Interviewer: The target is a DUF2513 domain-containing protein from Sneathia: MILDKDLIRQILLYVEENGNDKLPVYNIEIDGYTDEEIKYHFKRLLEADIINGEVVGLQGNKIRFNCLTWYGHEYLDSIRDKGLWEKVKRDIEVYGVKSVTLDIIKAYAEKIIKEKLGI

The starting binder is this nanobody: EVQLVESGGRLVRTGGSLRLSCAASGDVDNILDIGWFRQAPGKEREVVAEIDYKYGARWHADFVKGRFTISRDNAKNTVYLQMNSLKPEDTAVYYCAALVRESRGNLVIHWGQGTQVTVSS

Backbone model:
Amino acid sequence: MILDKDLIRQILLYVEENGNDKLPVYNIEIDGYTDEEIKYHFKRLLEADIINGEVVGLQGNKIRFNCLTWYGHEYLDSIRDKGLWEKVKRDIEVYGVKSVTLDIIKAYAEKIIKEKLGI
Amino acid sequence: EVQLVESGGRLVRTGGSLRLSCAASGDVDNILDIGWFRQAPGKEREVVAEIDYKYGARWHADFVKGRFTISRDNAKNTVYLQMNSLKPEDTAVYYCAALVRESRGNLVIHWGQGTQVTVSS
Repeated sequence: MILDKDLIRQILLYVEENGNDKLPVYNIEIDGYTDEEIKYHFKRLLEADIINGEVVGLQGNKIRFNCLTWYGHEYLDSIRDKGLWEKVKRDIEVYGVKSVTLDIIKAYAEKIIKEKLGI
Repeated sequence: EVQLVESGGRLVRTGGSLRLSCAASGDVDNILDIGWFRQAPGKEREVVAEIDYKYGARWHADFVKGRFTISRDNAKNTVYLQMNSLKPEDTAVYYCAALVRESRGNLVIHWGQGTQVTVSS
């Protein structure tokens, strides 16, 4: 399964909105994506230390989370604005870049933000 | 340490009912999920039902929906599997299993000894 950067952004927004430091939150539901897609991306985000959470259940298929990690917050903040995110995606497509990592996306988004702020 | 003791397995007729019990003891506050697997001769273990130990959310496999119900007695640290409308294909050893957080923070499944359920034609 190929990583969907739109789904990653939506998962992070979901975790930020619904998470807390006290009680775990179970399951993530995002319109337009299957449970299989969401669970696959969640597991990769745990491996990348982007989400503070775990996979539980006797089948090893139940996702639960508390919050974003420090890096998770920094990544999300770079692409939080929908207009900026849409521009990042369009620029990637226009330049014909087929392979883009989260670090490249973050760096590009930060460049756009810095230009707007004159820094 | 967590210990699990199953009871209630026996011979029953097709269409009959049976209730299995799993008593949990020891460091039960470390249990995250608890439930039932079954294993028929020559087959792999398969999950039948599970319950979130703290919050009580339940899940049942499709092949038992409407027939089996998992439940928990909070006061007794005991989990039950009510089995109705039993079929010969339900014949198996039924295992209680618990997902437990160990002292190092890792998650490990603890198993009971198993209880035999036999459904005759």

Where do they meet?

Designer: The site spans target strand residues E54, V55, V56, K62 and R64, and loop residues L23, P24, Y26, G57, L58 and Q59. All three CDRs of the binder take part, while its framework residues F37 and V47 rest against target L58 and Q59, respectively. Numbering is sequential along each chain and follows no antibody scheme. Every structure and effect here is a computed prediction, unconfirmed by experiment.

Interviewer: What does D to V at position 52, in CDR2, do?

Designer: Predicted binding is reduced. The aspartate hydrogen-bonds to target Y26, which valine's side chain cannot do, and the design has no reliable pose. The start remains the current lead.

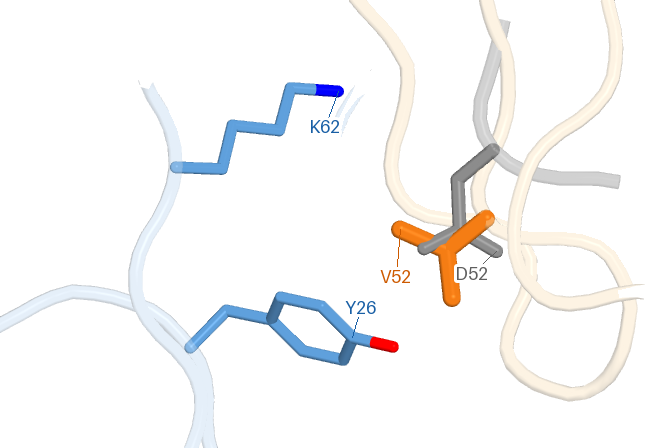
D to V at position 52 near target Y26 and K62, with the old side chain gray, the new one orange and target residues blue. The close-ups each come from a single predicted structure, whose polar contacts are dashed; the text follows the consensus of the predictions, so the two can differ.

Interviewer: And D to I at position 52?

Designer: Predicted affinity decreases sharply. Isoleucine also gives up the bond to target Y26, and no dependable pose emerges. Its extra bulk may explain why it fares worse than valine.

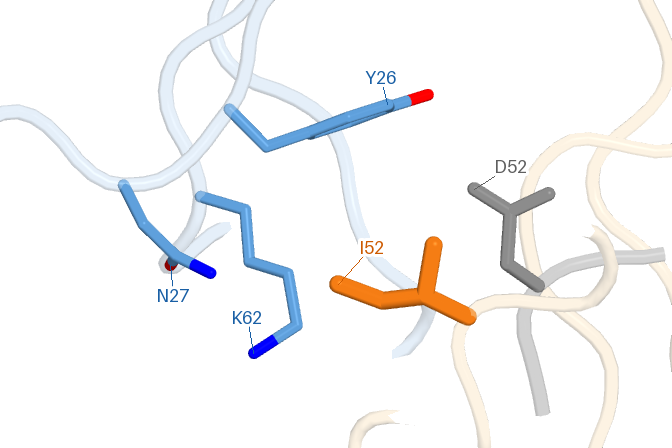
D to I at position 52, with target Y26, N27 and K62.

Interviewer: What about Y to V at position 55, also in CDR2?

Designer: Predicted binding is essentially unchanged, so tyrosine stays. It only grazes target L23, P24 and Y26, and valine makes no lasting contact, so there seems little to lose. The salt bridge from binder E50 to target K62 also disappears, without evident cost.

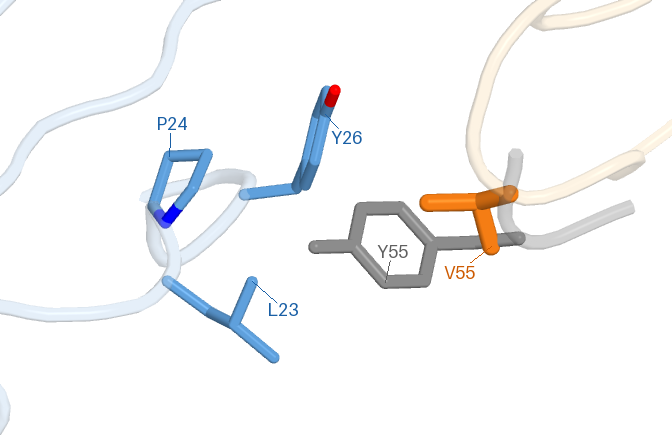
Y to V at position 55, with target L23, P24 and Y26.

Interviewer: In CDR1, how does D to I at position 33 fare?

Designer: The predicted effect is about neutral, and the change is not kept. Aspartate lies against target G57, hydrogen-bonds to its backbone and pairs with target K62. Isoleucine instead contacts target V56 and L58. Binder D52 gains packing with target Y26 and a salt bridge to target R64, so gains and losses may cancel.

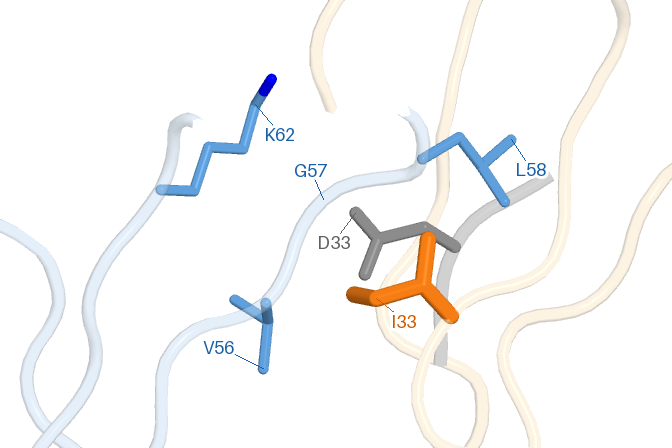
D to I at position 33, with target V56, G57, L58 and K62.

Interviewer: What happens with E to R at position 50, in CDR2?

Designer: It is predicted to impair binding severely. On the target, glutamate hydrogen-bonds to Q59 and the L58 backbone, rests against L58 and forms a salt bridge with K62. The arginine design cannot be placed reliably, plausibly because a longer, positive side chain would face that lysine.

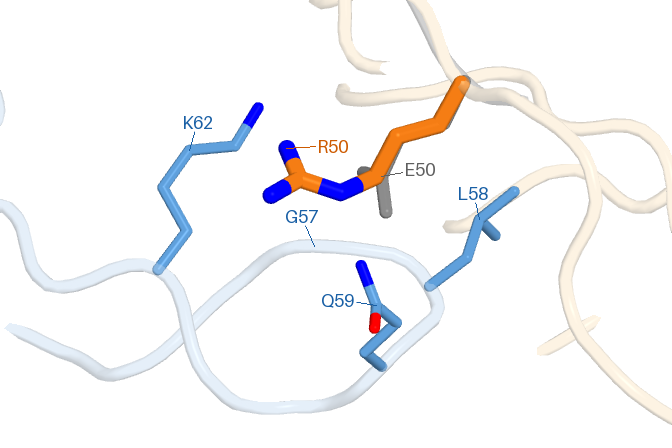
E to R at position 50, overlaid on the earlier design's pose, with target G57, L58, Q59 and K62.

Interviewer: And L to W at position 99, in CDR3?

Designer: That design is a much poorer predicted binder. Leucine fits against target V56 and G57, whereas tryptophan yields no trustworthy pose. Its double ring is probably too large for the space.

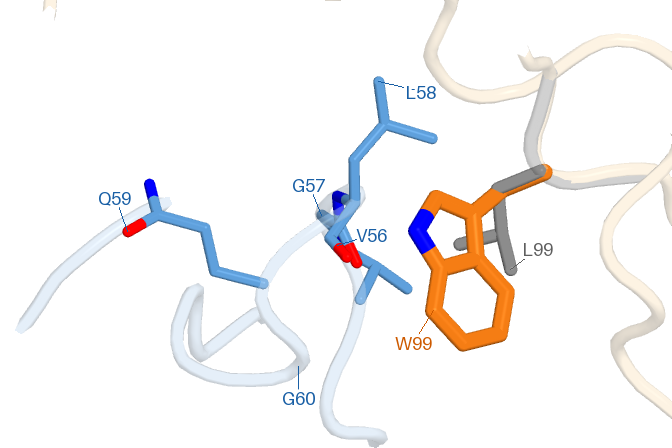
L to W at position 99, overlaid on the earlier design's pose, with target V56 through G60.

Interviewer: What about D to S at position 52?

Designer: The predicted effect is negative, and the pose is uncertain. Serine can form hydrogen bonds, but it is shorter and uncharged, so it may not reproduce aspartate's bond to target Y26. Polarity alone seems insufficient.

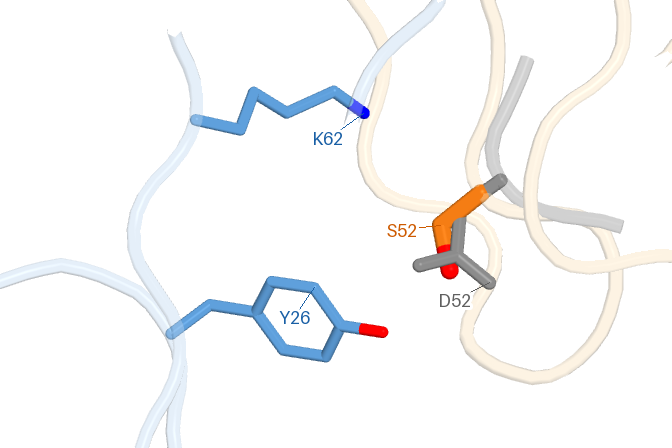
D to S at position 52, with target Y26 and K62.

Interviewer: And D to M at position 33?

Designer: Predicted binding is improved, and this design becomes the current lead. Methionine trades aspartate's polar bonds for packing across target V56, G57 and L58. Binder D52 gains the same contacts as with isoleucine, and binder Y55 now leans on target R64. Since isoleucine brings no benefit, being hydrophobic is apparently not enough. Methionine's flexible chain may follow this surface better, keeping the contact with target G57.

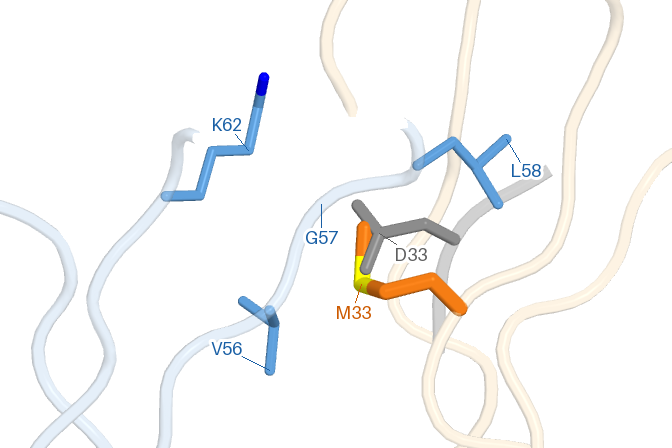
D to M at position 33, with target V56, G57, L58 and K62.

Interviewer: With M33 in place, what does Y to N at position 55 do?

Designer: Predicted affinity stays about level, and the current lead stands. Tyrosine sits against target P24 and R64, while asparagine merely brushes target L23, P24 and Y26. The ring's contacts appear dispensable.

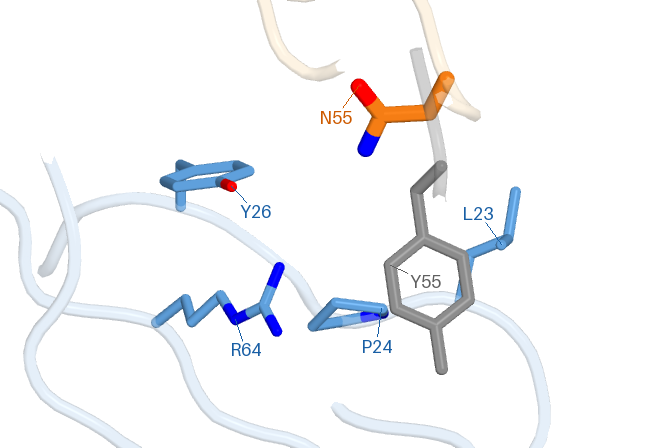
Y to N at position 55, with target L23, P24, Y26 and R64.

Interviewer: How about D to Q at position 52?

Designer: Predicted binding is greatly reduced. In the current lead, aspartate both packs with and hydrogen-bonds to target Y26, and pairs with target R64. Glutamine leaves the pose unresolved. Being longer and neutral, it probably matches neither the spacing nor the charge of that patch.

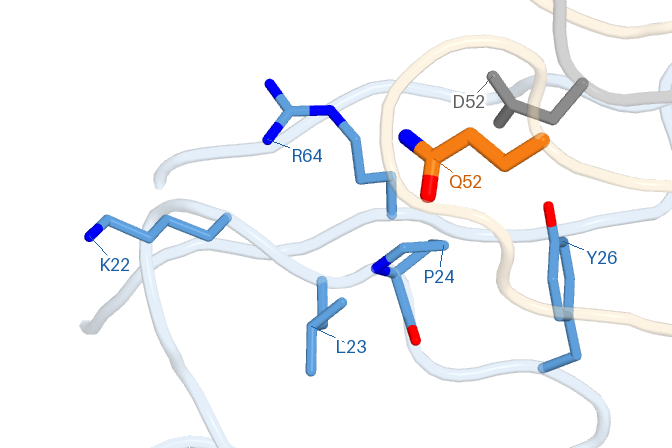
D to Q at position 52, with target K22, L23, P24, Y26 and R64.

Interviewer: And E to D at position 50?

Designer: The predicted effect is strongly negative. Glutamate lies along target G57, L58 and K62, bonding to the leucine's backbone and pairing with the lysine. Aspartate keeps the charge but gives no reliable pose. It is one carbon shorter, which suggests that reach matters.

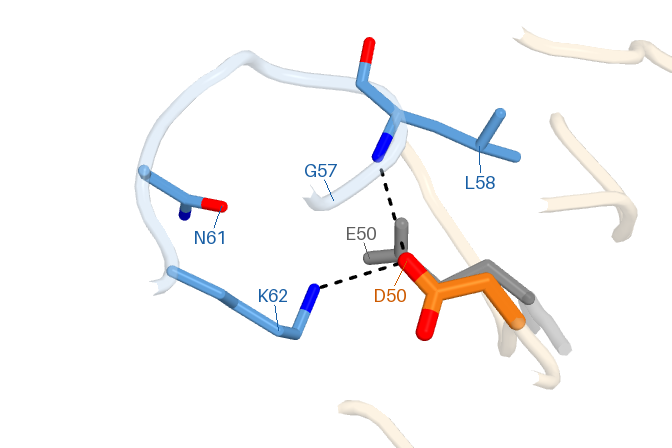
E to D at position 50, with target G57, L58, N61 and K62.

Interviewer: What comes of A to M at position 97, in CDR3?

Designer: Predicted affinity decreases steeply. Alanine's methyl group meets target L58, and with methionine the binder has no clear placement. A small residue here probably leaves room for the target's leucine.

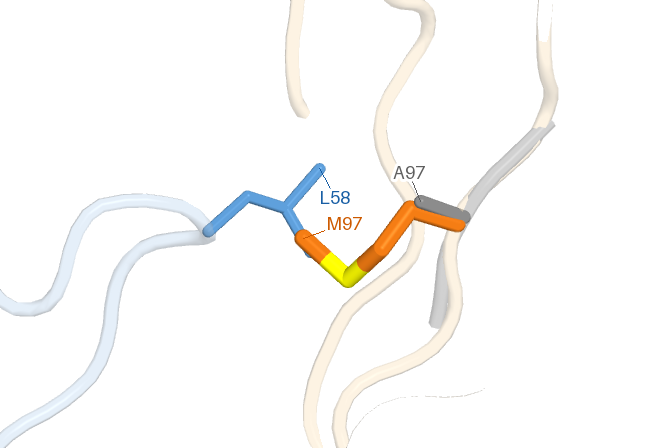
A to M at position 97, overlaid on the earlier design's pose, with target L58.

Interviewer: And I to V at position 109, in the same loop?

Designer: Predicted binding is roughly unchanged, and isoleucine is retained. It presses against target L58, which the shorter valine hardly reaches, so this particular contact seems to contribute little.

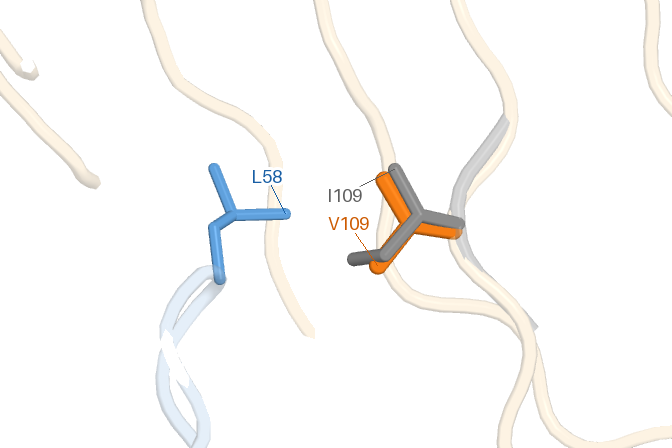
I to V at position 109, with target L58.

Interviewer: What does L to V at position 32, in CDR1, do?

Designer: This design is a better predicted binder and becomes the current lead, carrying V32 and M33. Leucine only skims target E54 and R64, whereas valine settles against target V56, a likely better partner for a nonpolar side chain. Binder L107 also gains contact with target E54, which may help. The improvement comes even though target R64 loses its contact with binder Y55 and lies near the similarly charged binder R101.

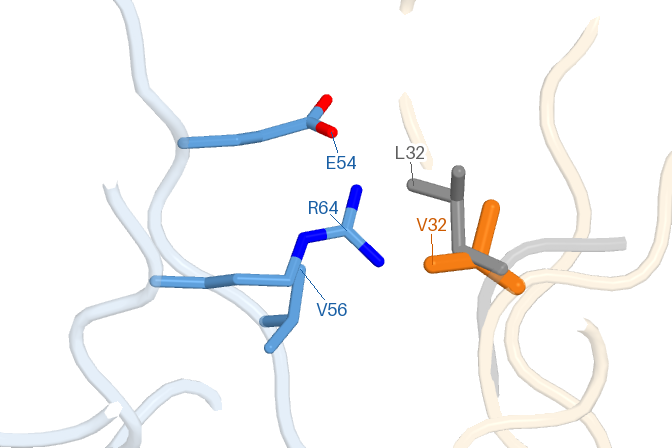
L to V at position 32, with target E54, V56 and R64.

Interviewer: From there, what about Y to L at position 55?

Designer: The predicted effect is close to neutral, so tyrosine remains. Both side chains rest on target P24, again suggesting that no aromatic ring is needed.

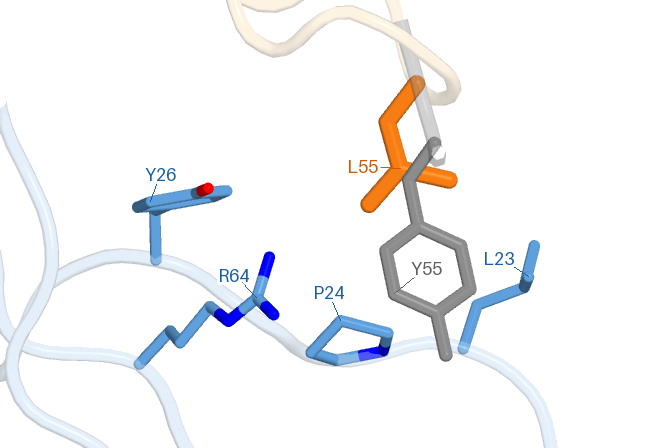
Y to L at position 55, with target L23, P24, Y26 and R64.

Interviewer: How does E to A at position 50 fare?

Designer: It is predicted to impair binding greatly. Alanine cannot supply glutamate's hydrogen bond to the target L58 backbone or its salt bridge to target K62, and no convincing pose results. Such a small residue is unlikely to clash, so lost interactions are the probable cause.

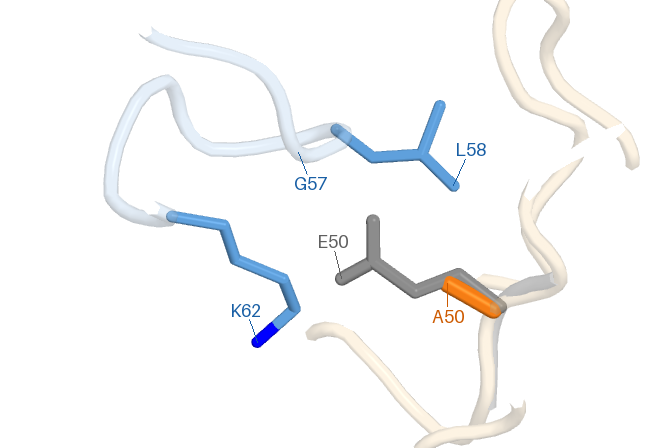
E to A at position 50, with target G57, L58 and K62.

Interviewer: And E to M at position 50?

Designer: That is a far poorer predicted binder, with no settled pose. Methionine has roughly the length to span target G57, L58 and K62 as glutamate does, but lacks the carboxylate. Reach without that chemistry appears inadequate.

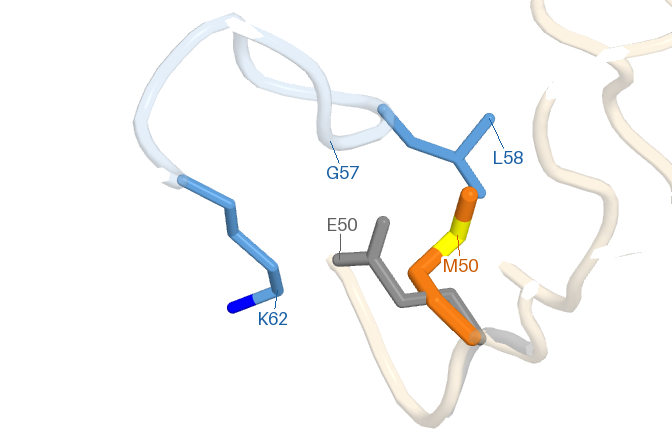
E to M at position 50, with target G57, L58 and K62.

Interviewer: Which design is best overall?

Designer: The one combining D to M at position 33 with L to V at position 32: EVQLVESGGRLVRTGGSLRLSCAASGDVDNIVMIGWFRQAPGKEREVVAEIDYKYGARWHADFVKGRFTISRDNAKNTVYLQMNSLKPEDTAVYYCAALVRESRGNLVIHWGQGTQVTVSS

Its predicted binding is much improved over the start, and its modelled interface is moderately confident.

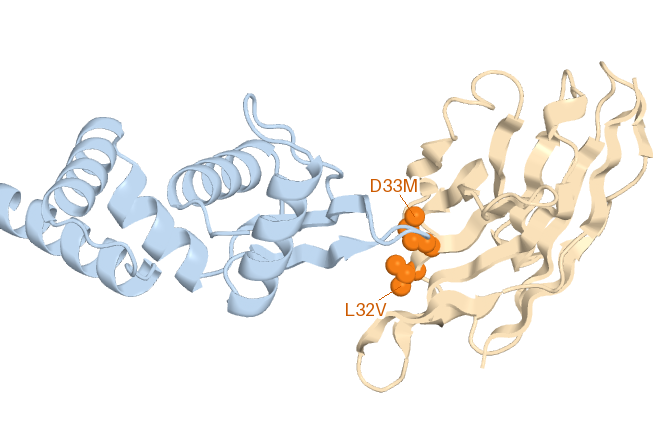
The whole final complex, with the target pale blue, the binder pale orange and the changed side chains, V32 and M33, as orange spheres.

Interviewer: What does this target want from a binder?

Designer: The predictions favor two precisely sized acids in CDR2. Glutamate at position 50 reaches the target's L58 backbone and K62, and aspartate at position 52 engages target Y26 and R64. Every replacement tried at either position reduces predicted binding, even one that keeps the charge.

Beside them, the predictions favor well-fitted nonpolar side chains over target V56, G57 and L58: valine at binder position 32, methionine at 33, alanine at 97 and leucine at 99. Added bulk at 97 or 99 looks best avoided, although each is judged on a single change. Binder positions 55 and 109 tolerate the alternatives tried, with no predicted gain.